# Nanobody mutations against a Brassica Myb/SANT-like domain-containing protein

Target, a Myb/SANT-like domain-containing protein from Brassica: MGESHQETQDPSQEQKKGSYIQWSPEKNKTLINLLLDAVASGLRGSNCTFSKFTVERRILLTLNRMHRCNKTYQHYSNRTKIMKTKYLNAAELLRFSSGFGWDPTTKRFTASKDVWAEYLKAHPKFKKFRDETFDEFDDLKLIFANPFD

Starting nanobody, numbered sequentially along the chain: QVQLQESGGGLVQAGGSLRLSCAASGHTDLLYAMGWFRQAPGKEREFVGAIKLSDGSTSYADSVKDRFTISRDNAKNTVYLEMNNLKPEDTAVYYCAARVVLIGSLSAEKLYVYWGQGTQVTVSS

Here is the predicted structure of the unmutated complex.
Amino acid sequence: MGESHQETQDPSQEQKKGSYIQWSPEKNKTLINLLLDAVASGLRGSNCTFSKFTVERRILLTLNRMHRCNKTYQHYSNRTKIMKTKYLNAAELLRFSSGFGWDPTTKRFTASKDVWAEYLKAHPKFKKFRDETFDEFDDLKLIFANPFD
Amino acid sequence: QVQLQESGGGLVQAGGSLRLSCAASGHTDLLYAMGWFRQAPGKEREFVGAIKLSDGSTSYADSVKDRFTISRDNAKNTVYLEMNNLKPEDTAVYYCAARVVLIGSLSAEKLYVYWGQGTQVTVSS
């Protein structure tokens, strides 16, 4: 899993912890909304990516204005990689595993207790999809899904 | 990047009319909407109205809806605010603003990333 690579590199600085690496929930929500806007504007490429021009001149310009921050293209790249990986893992759960559904009202994946127990024996890293909501799943589907899915 | 320049402000008597202009220059192809905000002394800046550049649709604050009109001249990248039946409470610094995204309400000030310097409108009784 990628972390932000945009810290100033002084190896003796164990600092730059959470406040520089994590995106606040508000900034994440803004990023997702701006990506959805870019999709609706026809700016997503055929490989579900956005040009550096779109990212810098529309998405980051607006995000940095709204939140009075200075997110860079590299911050964006790292953050969207994390979002895309989470989405693809959840999409795999639904596509290739029998007994799972998605409830867009509760923002949860649905399955019987036995289906979850069997699946998580083989895939323990997916425990979060049982235990937590995935509020942004449908939004990330619009942003990252293959056009044929 | 994008520069916005307002013109046309000034002093006008109540009941009169005034037209503000906002010329955009630079990378104007980025702009999806342009709008007007105003700030009276001692008050928060407030939305006046905006126009989507793709289809010309407009949105207005309720306080000005039947008195103010926004139009555009695409050939010159210029947006106009025509203000009619002006009242003393319309006295404010008027700002032109522009945004590069379409999501959200046209009234959402936080989505406007380019701003002019403002032009004073004073309505005397």

Every structure and binding outcome here is computed rather than measured.

## Y32H

What is the predicted binding outcome of Y32H in the binder's CDR1?

No meaningful shift. Histidine keeps tyrosine's hydrogen bond to target R58 but gives up its packing against S41 and R58, suggesting that this packing adds little. The starting design remains the incumbent, the best design so far.

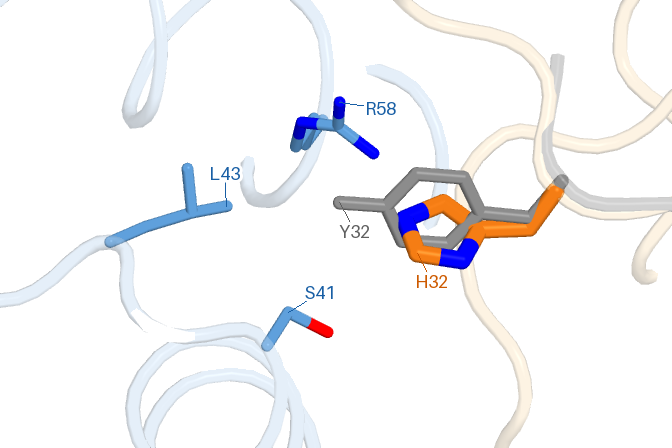
Y32H, with the old side chain gray, the new one orange, and target S41, L43 and R58 blue. Throughout, dashed lines are the polar contacts of just the one model drawn; a bond that most other predictions lack is treated as absent in the text.

## I103K

Is the CDR3 variant I103K predicted to bind less well than the incumbent?

Yes, far less well. Isoleucine lies against target N33 and D37, and its backbone hydrogen-bonds to D37. Lysine might seem a natural partner for that acid, yet the variant cannot be placed reliably and is dropped. Nonpolar packing may matter more here than charge.

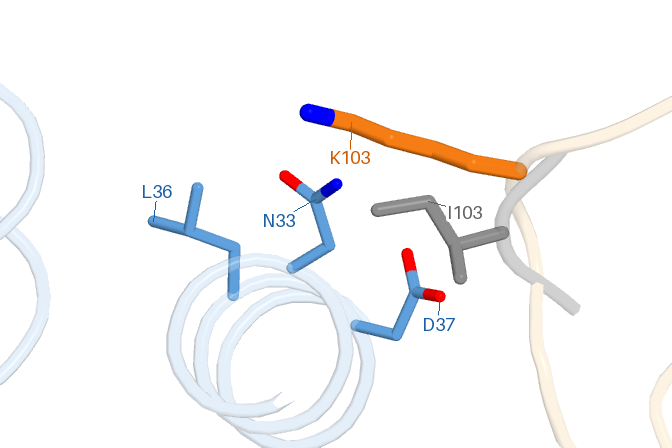
I103K beside target N33, L36 and D37.

## L30G and V100D

Are L30G in CDR1 and V100D in CDR3 expected to enhance or reduce affinity?

To reduce it sharply. Binder L30 rests on target F53, R57 and R58, binder V100 rests on R58, and both make backbone hydrogen bonds with R58. The variant has no dependable pose and is discarded. Lost hydrophobic packing is a plausible cause, though the two effects cannot be separated.

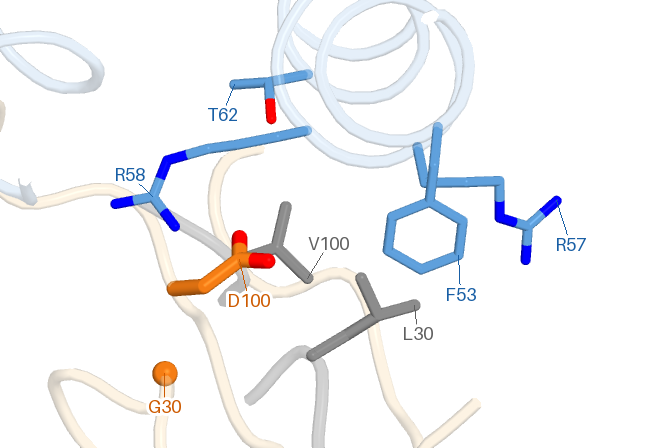
L30G and V100D with target F53, R57, R58 and T62.

## Y112T and V113D

Do Y112T and V113D in CDR3 weaken the modelled interaction?

Yes, greatly, so the incumbent stays. Binder Y112 makes a backbone hydrogen bond with target R65, while V113 nestles against the target's helical L61, T62 and R65. The variant's placement is uncertain. Burying a charge in valine's place is probably costly, but losing tyrosine may also matter.

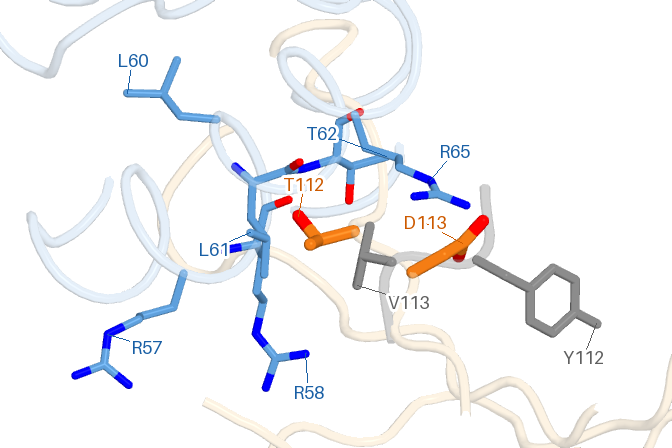
Y112T and V113D laid onto the earlier pose, near target L61, T62 and R65.

## I103L and K110L

Are I103L and K110L in CDR3 predicted to strengthen or weaken binding?

To weaken it, so the pair is set aside. L103 preserves isoleucine's contacts with target N33 and D37. However, K110 packs against target M66, whereas L110 only grazes R65 and M66. Binder L30 also loses its packing on target R58. Either loss could contribute.

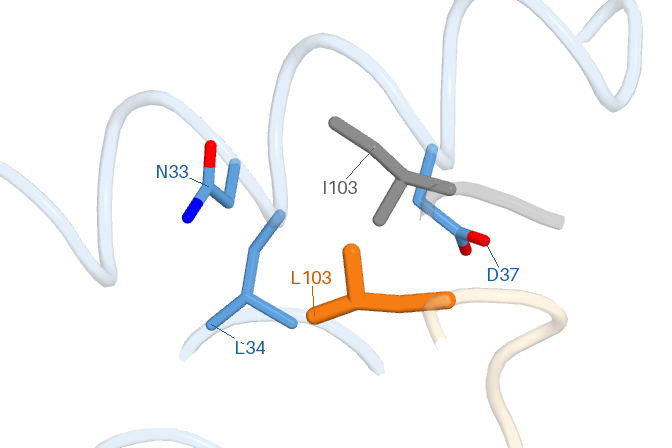
I103L with target N33, L34 and D37.

## Y32I and I103L

What is the predicted outcome of pairing I103L with Y32I?

An improvement, making this the new incumbent. I32 loses tyrosine's hydrogen bond and only brushes target R58. L103 keeps the contacts with target N33 and D37 and adds L34, while binder V101 gains packing against target R58. Better nonpolar fit may outweigh the lost bond, but neither mutation is tested alone.

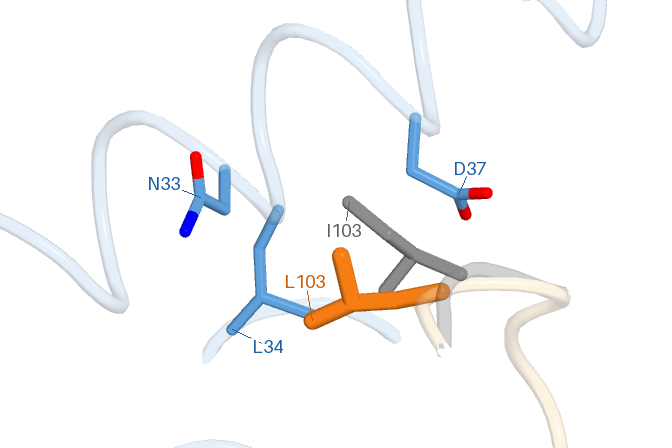
I103L near target N33, L34 and D37, with the old binder laid onto the new pose.

## I32G and L103W

Is the variant with I32G and L103W predicted to bind less well?

Yes, much less well, and it is dropped. Glycine removes a side chain that skims target R58, while tryptophan replaces the leucine fitted against target N33, L34 and D37. No trustworthy pose emerges. The large ring may crowd the helix, or glycine may loosen CDR1.

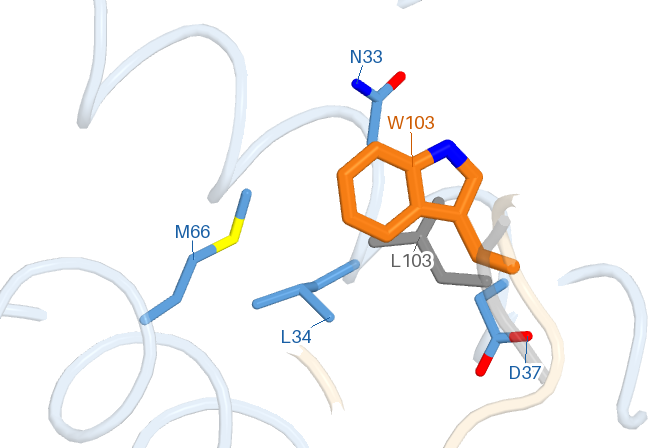
L103W with target N33, L34, D37 and M66.

## E109R

Is E109R in CDR3 expected to enhance or reduce affinity?

Neither. Both glutamate and arginine lack a lasting target contact here, which probably explains why reversing the charge matters so little. The incumbent keeps E109.

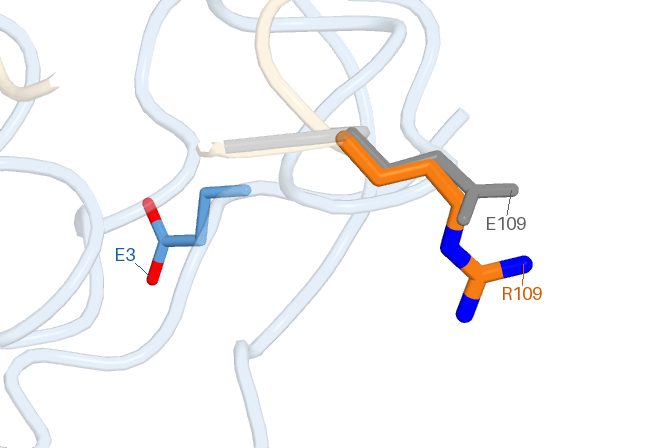
E109R with target E3.

## Y114Q

Is Y114Q in CDR3 predicted to strengthen or weaken binding?

To weaken it, so Y114 stays. Tyrosine leans on target L61, whereas glutamine finds no steady partner. The binder shifts, and its L30 stops packing against target R58. The ring may help hold the whole nanobody in position.

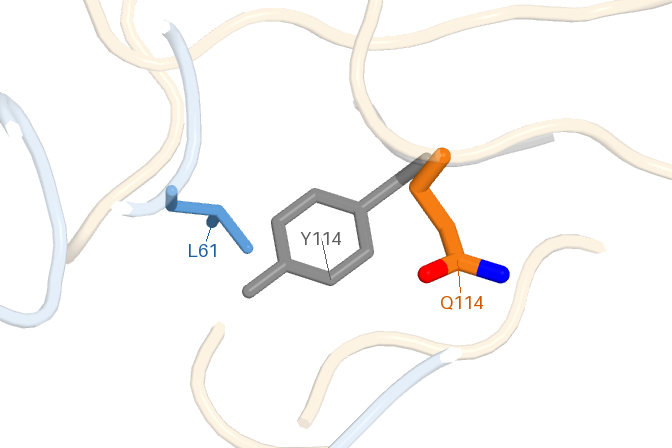
Y114Q beside target L61.

## V101S and Y114F

Do V101S and Y114F in CDR3 weaken the computed interaction?

Yes, severely, and neither is kept. Binder V101 spans target L34, R58 and T62, and Y114 covers target L61. The variant cannot be positioned with confidence. Phenylalanine retains the ring, so the small, polar serine is the likelier culprit, though this step cannot establish that.

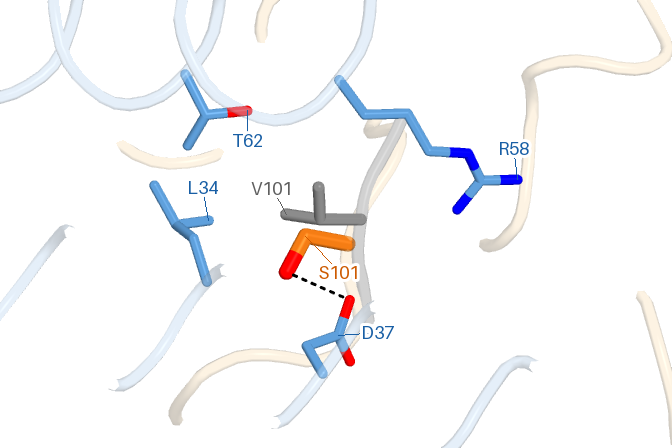
V101S among target L34, D37, R58 and T62.

## V100K

What does V100K do to predicted binding?

It brings a large reduction, so valine stays. V100 meets target R58 through both packing and a backbone hydrogen bond. Lysine would put a long, positive side chain beside that arginine. Repulsion or crowding is plausible, but there is no reliable pose to confirm either.

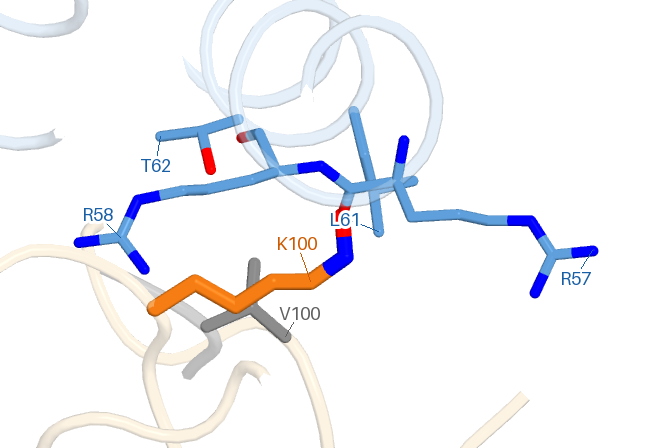
V100K with target R57, R58, L61 and T62.

## L30D and L102Y

Is the variant with L30D and L102Y predicted to bind less well than the incumbent?

No, it is predicted to bind better and becomes the incumbent. D30 trades leucine's contacts with target F53, R57 and R58 for a salt bridge to R57, a good chemical match for this basic patch. In CDR3, Y102 keeps the backbone hydrogen bond to target D37, and V113 gains packing on target T62. This step alone cannot divide the credit.

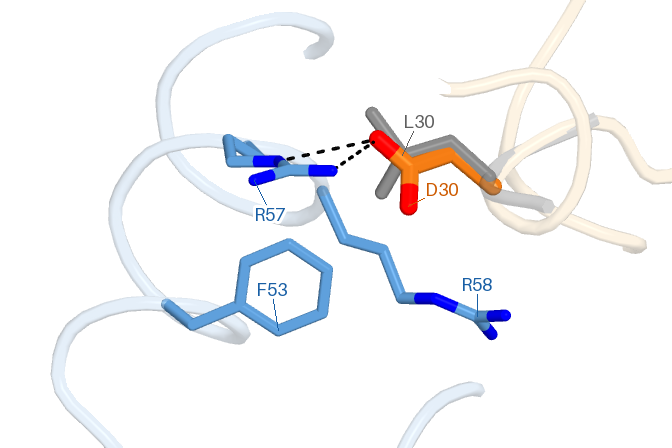
L30D beside target F53, R57 and R58.

## I32F and L103Y

Are I32F and L103Y expected to enhance or reduce affinity?

To reduce it greatly, so both are discarded. F32 loses the light touch on target R58. Y103 hydrogen-bonds to target N33 and packs against N33 and D37, but no longer against L34. The binder also loses D30's salt bridge and V101's packing on target R58, suggesting that the added bulk disturbs the wider fit.

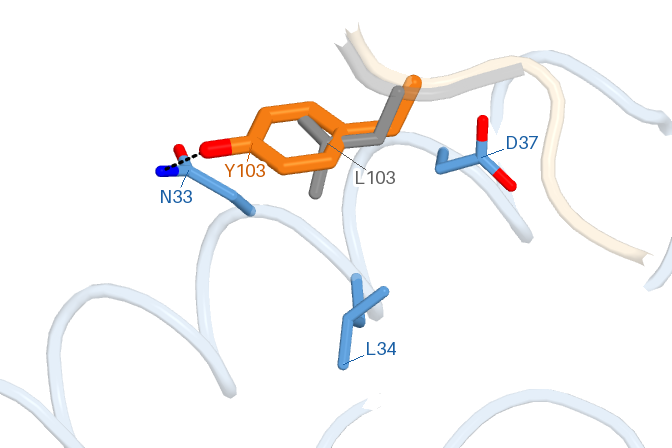
L103Y with target N33, L34 and D37.

## Y102L

Is the reversion Y102L predicted to strengthen or weaken binding?

To weaken it, so Y102 stays. This step isolates a benefit from tyrosine when D30 is present. Both residues make the same backbone hydrogen bond to target D37, so the contacts do not explain the difference.

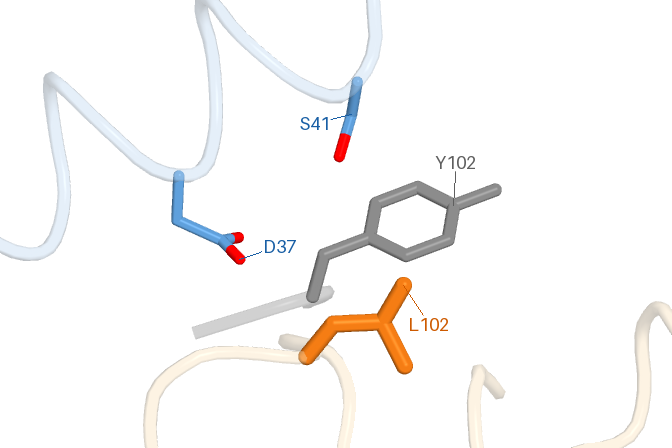
Y102L near target D37 and S41.

## L111V

Does L111V in CDR3 weaken the modelled interaction?

No, the modelled interaction tightens, and V111 is kept. Both side chains rest against target M66. The shorter, branched valine may suit the loop better, but the contacts reveal no cause.

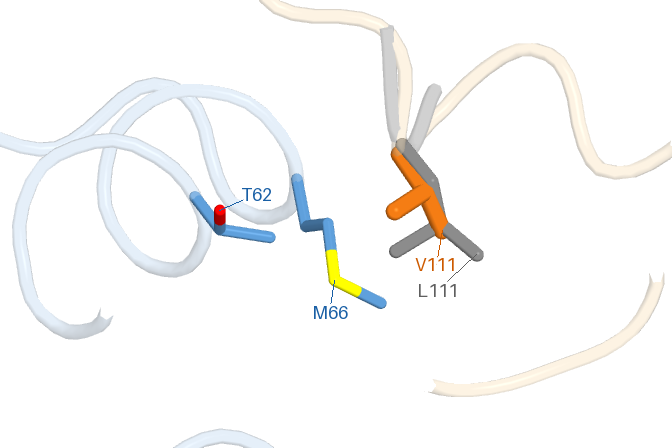
L111V with target T62 and M66.

## L30D, Y32I, L102Y, I103L and L111V

Which design comes out best overall?

The one carrying these five mutations, which is predicted to bind far better than the start and has a confidently modelled interface.

Final sequence: QVQLQESGGGLVQAGGSLRLSCAASGHTDDLIAMGWFRQAPGKEREFVGAIKLSDGSTSYADSVKDRFTISRDNAKNTVYLEMNNLKPEDTAVYYCAARVVYLGSLSAEKVYVYWGQGTQVTVSS

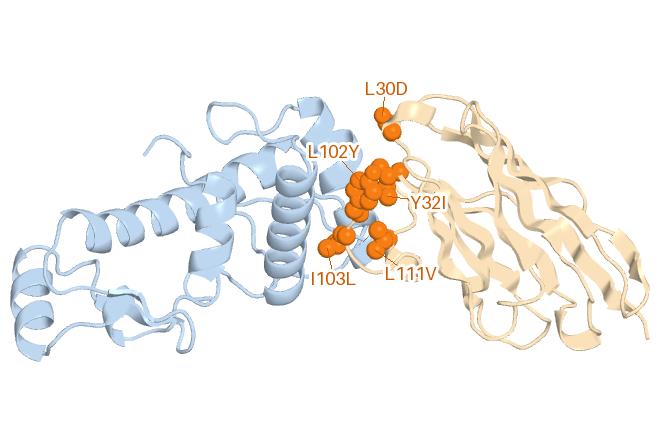
The final complex, with the target pale blue, the binder pale orange, and side chains that differ from the start as orange spheres.

What does this target want from a binder?

The predictions favor a largely nonpolar CDR3 laid against the target's helices. Binder V100 and V101 meet target R58, with V101 also reaching L34 and T62. Binder L103 covers target N33 and L34, V111 meets target M66, and V113 and the aromatic Y114 share target L61. Backbone hydrogen bonds link binder positions 30 and 100 to target R58, 102 and 103 to D37, and 112 to R65.

On the binder, they also favor tyrosine over leucine at 102. Aspartate at 30, facing target R57, and isoleucine at 32 are supported only as members of pairs, as is leucine at 103. The predictions argue against lysine at 100 or 103 and glutamine at 114. With less certainty, because the mutations come in pairs, they also discourage aspartate at 100 or 113, serine at 101, and bulky rings at 103.